Nanobody design against a HicA family addiction module toxin

Target, the HicA family toxin: MTKLPVVSGKDVIKALNRAGFYIHHQKGSHVTLRKKEDVKVRVVVPLHRVIKRGTLRSIIKDAGLSVEEFIELLRG

Starting nanobody, numbered sequentially along its chain: QVQLQESGGGLVQPGGSLRLSCAASGFKVSKSTLSWVRQAPGEGREWVSTILELDDFEYYADSVEGRFTIARDNVKNTLYLLMDSLKSDDTAVYYCARLDSDENGNPRDYWGQGTQVTVSS

Folding the sequences together gives this model.
């Protein structure tokens, strides 16, 4: 099982952008991204310096990604 | 009330540079999350860059990262896209946008009219 990386909210947003999500809006410290092909699909990312593992798992799942896919997106 | 007006597009040679401007009214650029989106002929809209309200975090599509810079001028209440090392693939109409949701989660987006950028030899 692939280990979850230690990442910031900024890192997560960059990876999601590469997965076909765009930044839609921000409220406080939370950013909503929507999927380009289906704008009803949305993911909310907190702008923390370190994203808690449980939160990161939920974001990856809501984005429709495997952990392995997410790690590849972090690299570019 | 909320209005966005792009300018600064034009014809440029490959490798050239342009600065796009987006004059905002009805809100403060300094307190907004703002984006550039482009659309080439016959294609869907492609997200280019976003500058976040909080901490001025800047995000770029891979296709433009390292070549484009998003910036804001709070005095002029204007958003910029500084484009360097332009390629033919950058040819598109460029829109600035303030993307938002209403209290029900439905999109409430504000778009400018767009400015044409053409990169050709």
């Amino acid at each position: 099982m692939t280990k979850l990386p230690v990442v910031s909210g900024k890192d997560v947003i960059k990876a999601l952008n590469r997965a076909g999500f765009y930044i839609h809006h921000q409220k406080g410290s939370h950013v909503t991204l929507r999927k380009k092909e289906d704008v009803k699909v949305r993911v909310v990312v907190p702008l923390h310096r370190v994203i808690k593992r449980g939160t990161l798992r939920s974001i990856i799942k809501d984005a429709g990604l495997s952990v392995e896919e997410f790690i590849e997106l972090l690299r570019g | 009330q909320v209005q966005l007006q792009e300018s600064g597009g034009g014809l440029v040679q490959p490798g050239g540079s342009l600065r796009l401007s987006c004059a905002a009214s009805g809100f403060k650029v300094s307190k907004s999350t703002l984006s550039w989106v482009r659309q080439a002929p016959g294609e869907g809209r492609e997200w280019v860059s976003t500058i976040l309200e909080l901490d001025d975090f800047e995000y770029y599509a891979d296709s433009v990262e390292g070549r484009f810079t998003i910036a804001r001028d709070n005095v002029k209440n204007t958003l910029y896209l500084l484009m360097d090392s332009l390629k033919s693939d950058d040819t598109a109409v460029y829109y600035c946008a303030r993307l938002d949701s209403d209290e029900n989660g439905n999109p409430r987006d504000y778009w400018g009219q767009g400015t044409q950028v053409t990169v050709s030899s």

All structures and binding outcomes here are computed predictions, not measurements.

1. Swapping E to Y at position 53, L to F at 54, F to M at 57 and G to E at 105 leaves predicted binding about unchanged. In CDR2, Y53 adds a hydrogen bond to the backbone of target G28, but F54 loses a backbone bond to target Q26. CDR3 also loses bonds to target H24 and R34. The starting design stays.

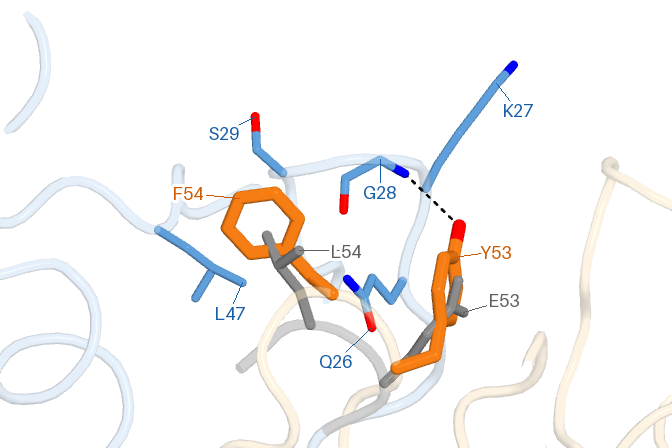
Swaps at 53 and 54 near target Q26, G28 and S29, with old side chains gray, new ones orange and target residues blue. In every panel, a dashed line is a polar contact in that particular model; the text counts only contacts that most of the models share.

2. Once T to L at position 33, L to E at 54, E to T at 58 and D to Y at 100 are introduced, modelled binding stays about level. In CDR1, L33 trades a hydrogen bond to target Q26 for packing against I23, H25 and Q26. Backbone bonds lost at binder positions 54, 100 and 105 may offset this. Nothing is kept.

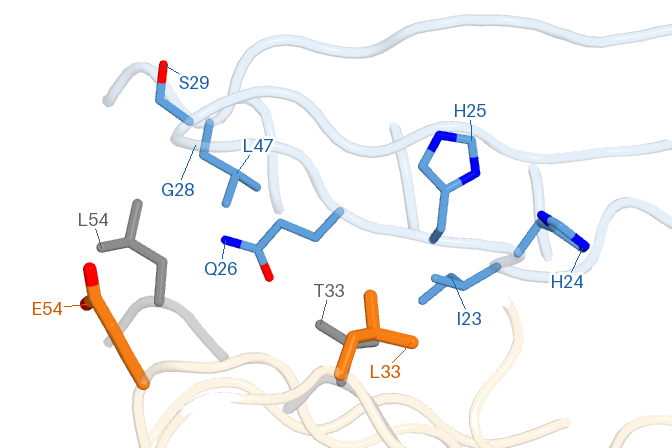
Swaps at 33 and 54 near target I23, H25 and Q26.

3. The variant with S to T at position 35, L to F at 52, L to F at 54 and F to Y at 57 is predicted to be a roughly equivalent binder. F52 additionally reaches target I13 and I23, while Y57 lets go of target K10 and L47. The start remains the best design so far.

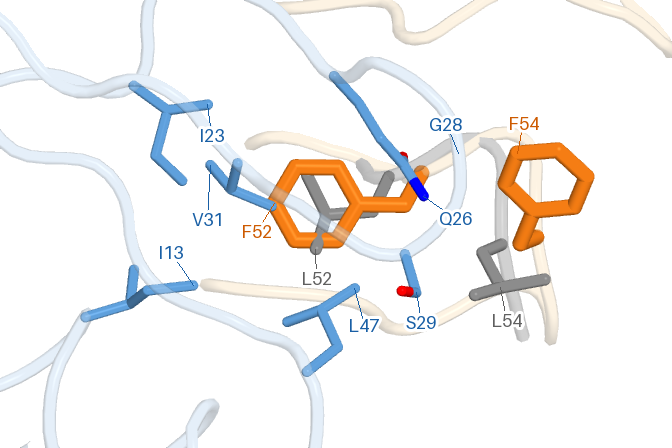
Swaps at 52 and 54 near target I13, I23 and Q26.

4. E to N at position 53 with D to H at 109 moves expected binding little either way. N53 adds a hydrogen bond to target Q26, and H109 still engages target H24, now through packing and a bond to its backbone. Binder L54 and D100 lose their backbone bonds, and neither swap is kept.

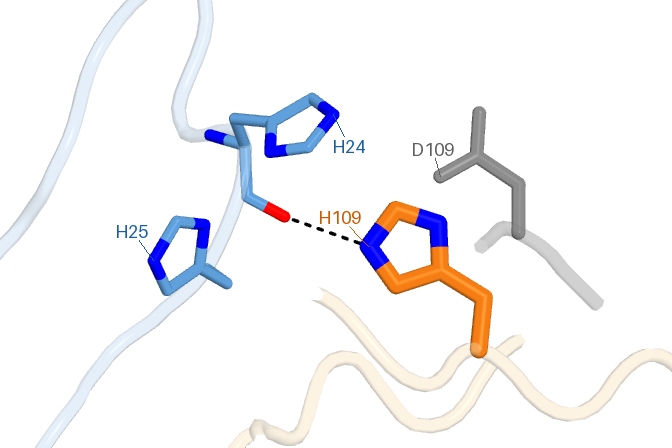
D to H at position 109 near target H24 and H25.

5. For L to S at position 99, the prediction is about the same as for the best design so far. Serine keeps this CDR3 position against target H24 but loses target Y22, suggesting that the second contact is dispensable. Leucine stays.

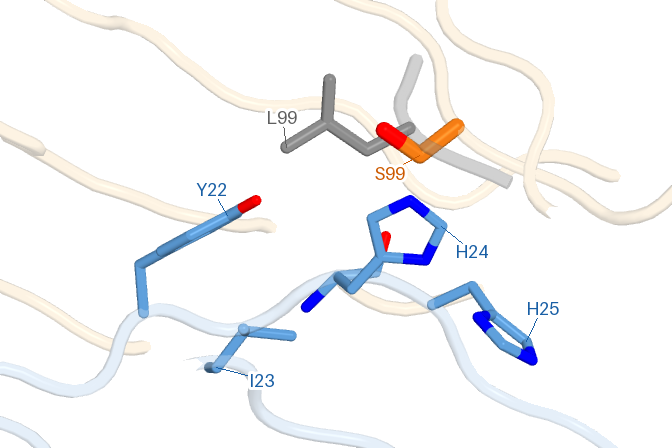
L to S at position 99 near target Y22 and H24.

6. Once P to E at position 107 is introduced, the predicted interaction strengthens. Proline only rests against target R34, whereas glutamate forms a salt bridge with it. Binder D100 also pairs with target K27. These charge pairs seem to outweigh two lost CDR3 backbone bonds, and the swap carries forward.

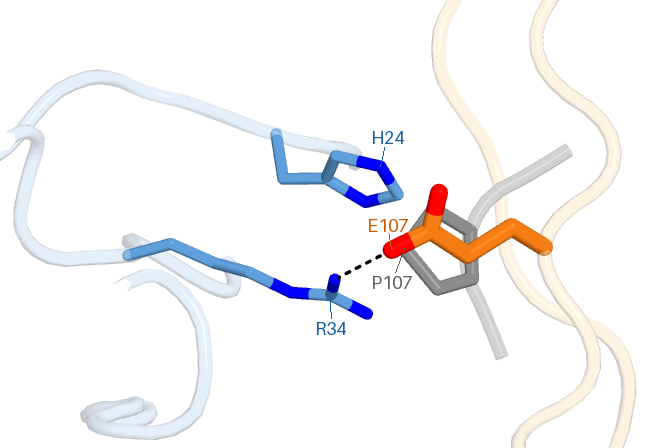
P to E at position 107 near target H24 and R34.

7. The variant with L to W at position 99 is predicted to be a poorer binder and is dropped. Leucine lies against target Y22 and H24, where tryptophan may be too bulky. The variant cannot be placed reliably on the target, so that remains a guess.

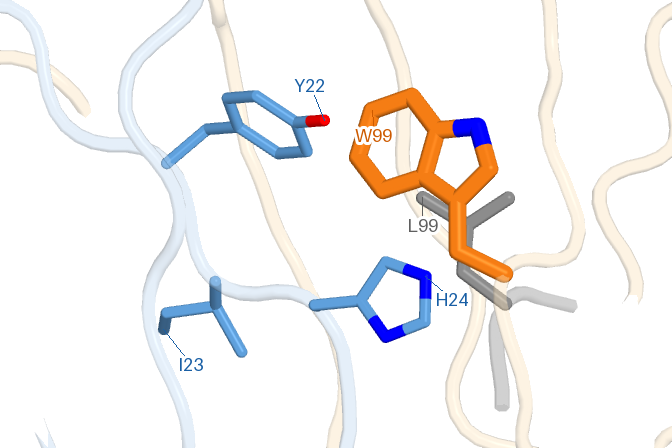
L to W at position 99 near target Y22 and H24.

8. Y to K at position 59 pushes expected binding downward. This CDR2 tyrosine covers target K10, I13 and I23. Lysine would remove the ring and bring positive charge near target K10, though the model is too uncertain to show new contacts. Tyrosine stays.

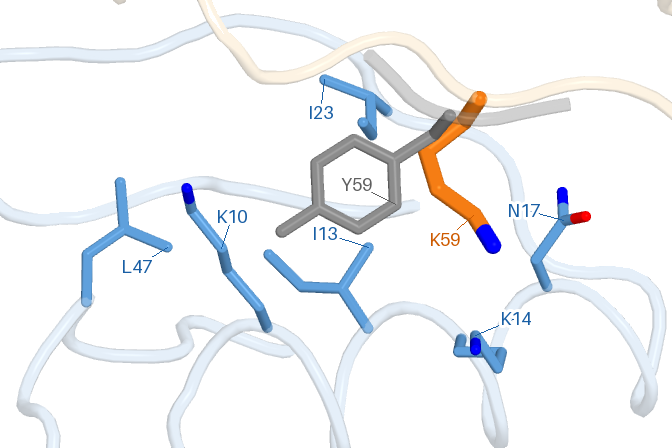
Y to K at position 59 near target K10, I13 and I23.

9. For D to M at position 109, predicted binding is weaker than in the best design so far. Aspartate hydrogen bonds to target H24, a role that suits methionine poorly. No dependable arrangement emerges to confirm this explanation, and aspartate stays.

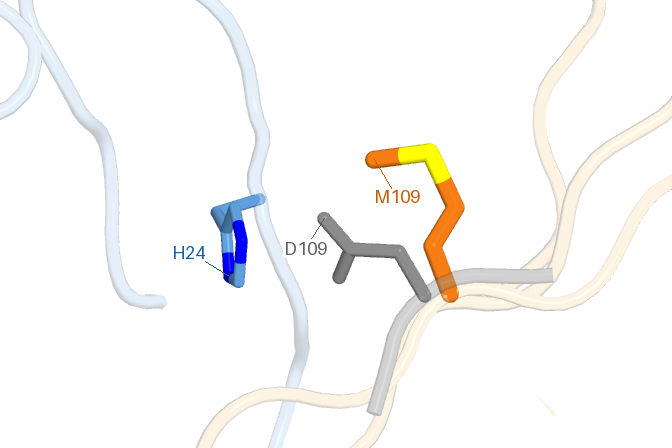
D to M at position 109 near target H24.

10. Once L to F at position 52, F to Y at 57, L to I at 99 and S to L at 101 are introduced, the modelled interaction weakens sharply. Leucine cannot reproduce the hydrogen bond from S101 to target R34, but the complex is too uncertain to blame any one swap. All are dropped.

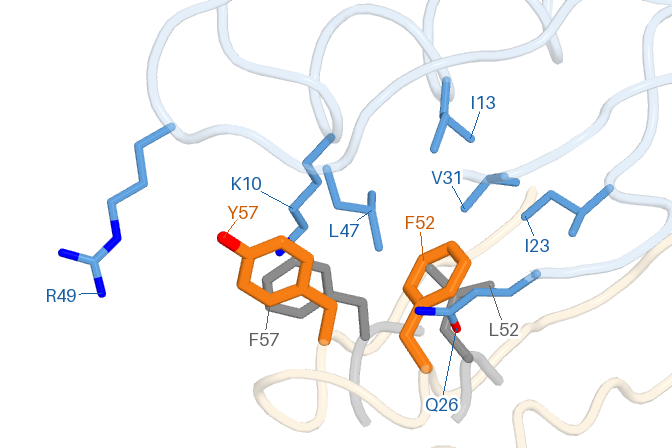
Swaps at 52 and 57 near target K10, I23 and L47.

11. The variant with E to Q at position 53, L to G at 54, D to Y at 100 and D to R at 109 is predicted to bind less well and is discarded. It removes three acidic side chains facing a basic surface, including the partners of target K27 and H24. That may be the cost, though its own contacts are unresolved.

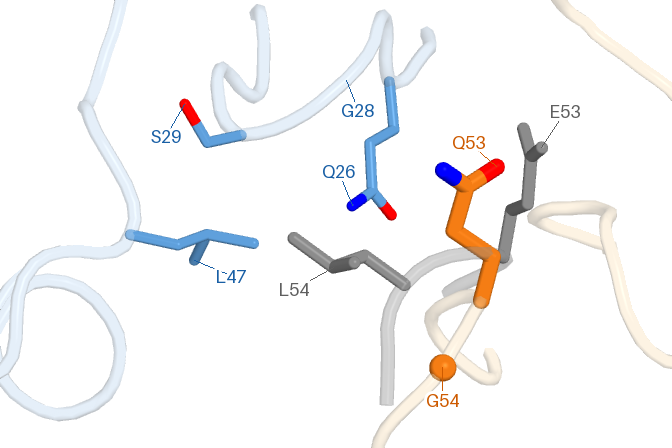
Swaps at 53 and 54 near target Q26, S29 and L47.

12. Together, T to L at position 33, E to A at 53, L to M at 99 and S to E at 101 push predicted binding upward. Where serine hydrogen bonds to target R34, E101 forms salt bridges with both R34 and R42, lies against H25 and makes a backbone bond to K27. L33 covers target I23, H25 and Q26, A53 keeps the backbone bond to target Q26, and M99 stays on target H24. The added charge pairing plausibly helps, but no swap is isolated. All four carry forward.

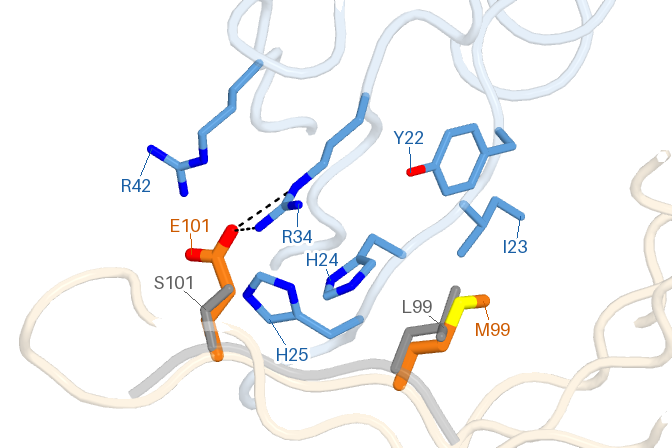
Swaps at 99 and 101 near target H24, R34 and R42.

13. For A to L at position 53, M to H at 99, E to Y at 107 and D to S at 109, predicted binding falls far below the best design so far. Y107 gives up the salt bridge to target R34, S109 loses the bond to target H24, and H99 only grazes that histidine. These losses probably add up, and the set is dropped.

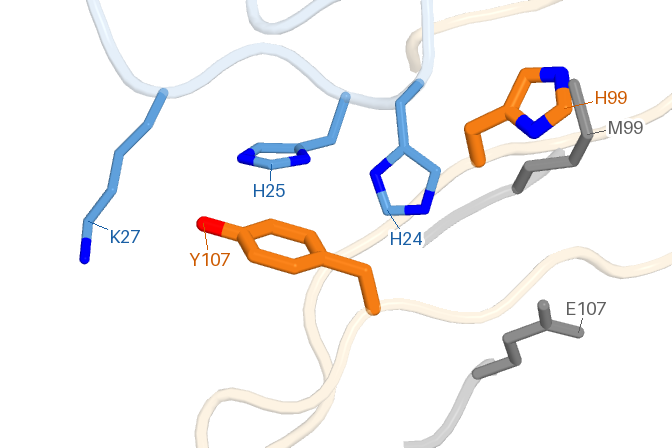
Swaps at 99 and 107 near target H24, H25 and K27, with the old binder overlaid on the new pose.

14. Once D to S at position 100 is introduced, the computed interaction weakens. Uncharged serine loses the salt bridge to target K27 and only brushes H24 and H25. The missing charge is a likely cause, although binder contacts with target K10 also loosen. Aspartate stays.

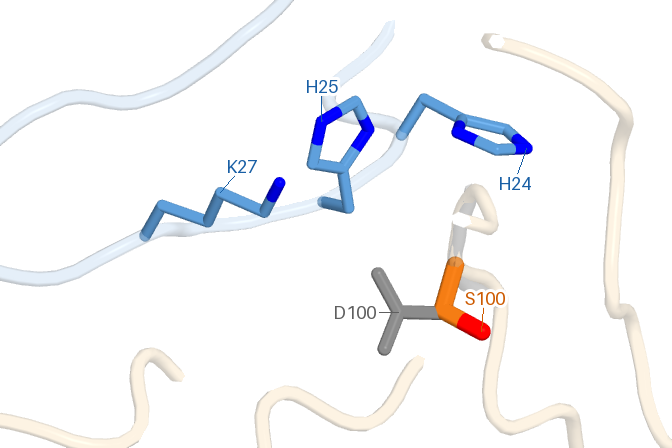
D to S at position 100 near target H24, H25 and K27.

15. The variant with E to P at position 107 is predicted to be a weaker binder. The restored proline still touches target R34, but the salt bridge from this position disappears, as does the one from binder D100 to target K27. This mirrors round 6 and supports keeping glutamate.

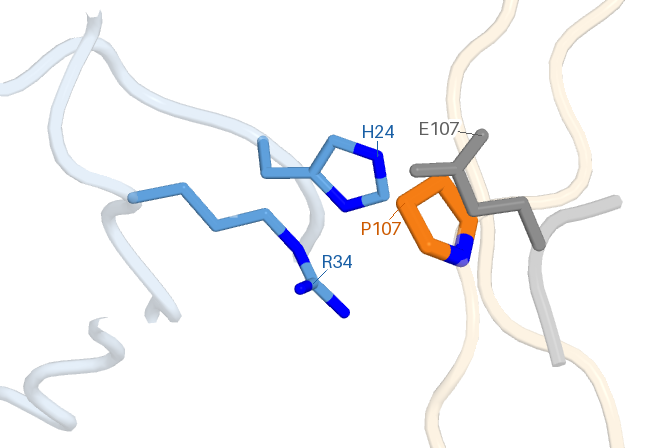
E to P at position 107 near target H24 and R34.

16. L to F at position 52 lowers expected binding. Leucine touches target L47, while phenylalanine also reaches target I13, I23 and V31. Binder E101 loses its backbone bond to target K27, but the contacts do not clearly explain the decline. Leucine stays.

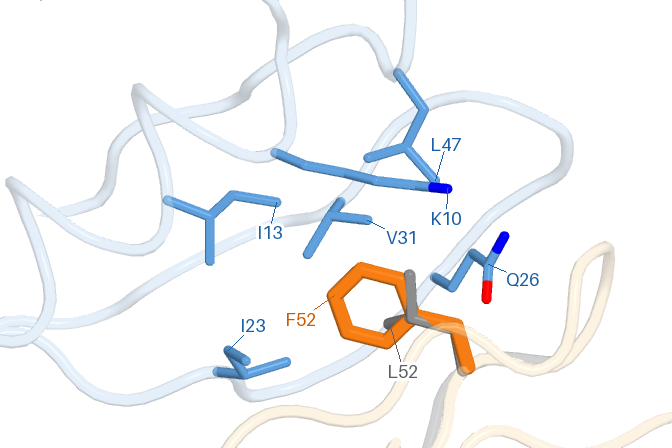
L to F at position 52 near target I13, I23, V31 and L47.

17. For T to P at position 50 with E to A at 107, predicted binding is weaker than in the best design so far. P50 keeps the contact with target I23, while A107 touches target H24 and R34 without a salt bridge. Losing that charge fits round 15, though proline could also strain the binder. Neither is kept.

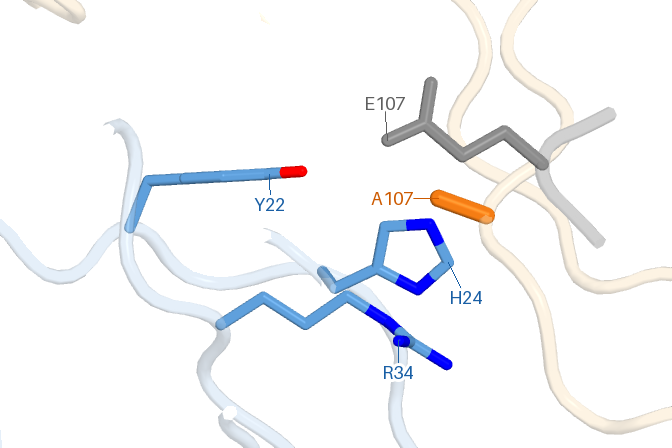
E to A at position 107 near target H24 and R34, with the old binder overlaid on the new pose.

18. Once F to D at position 57 and E to T at 58 are introduced, the modelled interaction strengthens. D57 gives up the ring's packing on target K10 and has no lasting contact, while T58 gains a backbone bond to that lysine. The loop may sit better with its negative charge moved, but the contacts do not settle this. Both carry forward.

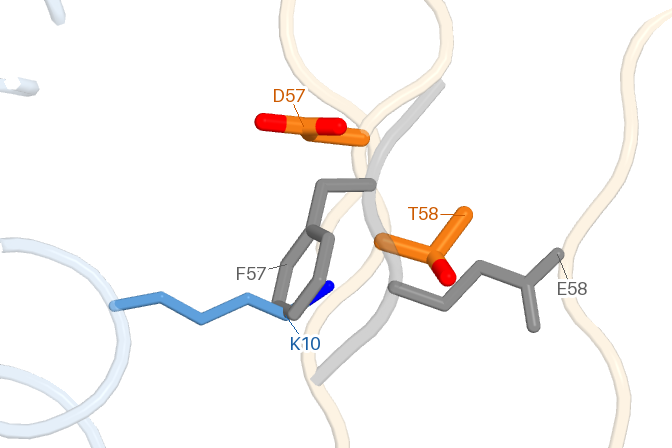
Swaps at 57 and 58 near target K10.

19. Together, A to L at position 53, Y to L at 59, E to Q at 101 and G to E at 105 push predicted binding steeply downward. Neutral Q101 loses the salt bridges to target R34 and R42, and L59 no longer reaches target I23. Both losses may matter more than the packing L53 adds on target Q26. None is kept.

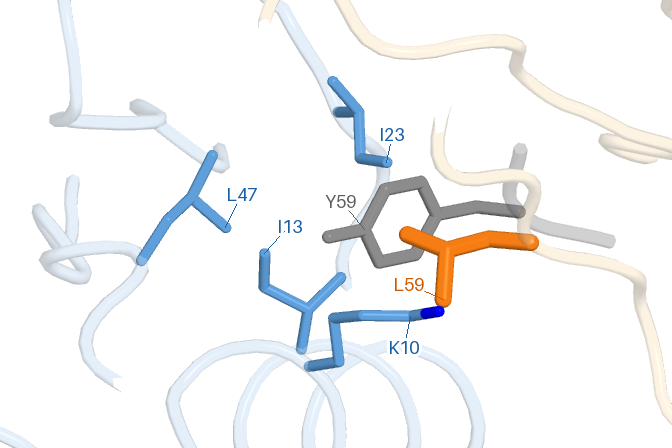
Y to L at position 59 near target K10, I13 and I23.

The best design overall comes from round 18. It carries T to L at position 33, E to A at 53, F to D at 57, E to T at 58, L to M at 99, S to E at 101 and P to E at 107. It is predicted to bind far better than the start, with moderate confidence in the modelled interface.

Final nanobody: QVQLQESGGGLVQPGGSLRLSCAASGFKVSKSLLSWVRQAPGEGREWVSTILALDDDTYYADSVEGRFTIARDNVKNTLYLLMDSLKSDDTAVYYCARMDEDENGNERDYWGQGTQVTVSS

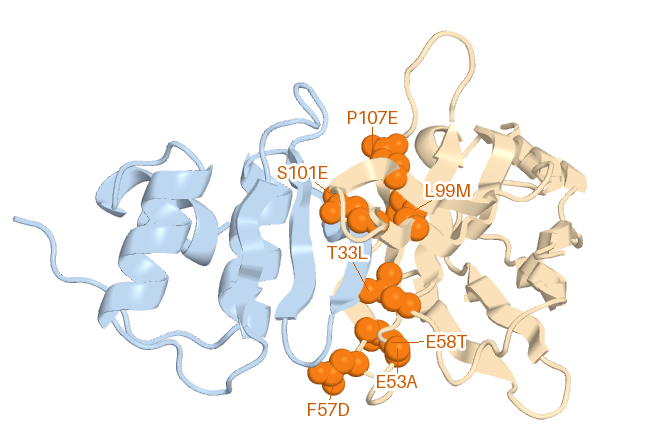
The final complex, with the target pale blue, the binder pale orange and changed side chains as orange spheres.

Against this target, the predictions favor an acidic CDR3. Glutamate at binder position 107, pairing with target R34, has the clearest support. Glutamate at 101 reaches target R34 and R42, though it changes only alongside other swaps. Single swaps also favor keeping aspartate at 100, near target K27, and at 109, which hydrogen bonds to target H24. The binder's framework residues D62 and E65, never varied, add salt bridges to the target helix bearing K14 and R18.

The predictions also favor nonpolar cover over target I23, supplied by binder L33, W47, T50 and Y59, with tyrosine preferred to lysine at 59. Binder positions 53 and 58 hold target Q26 and K10 through backbone bonds, and small side chains suffice there. The predictions disfavor neutralizing the CDR3 acids or adding bulk with phenylalanine at 52 or tryptophan at 99.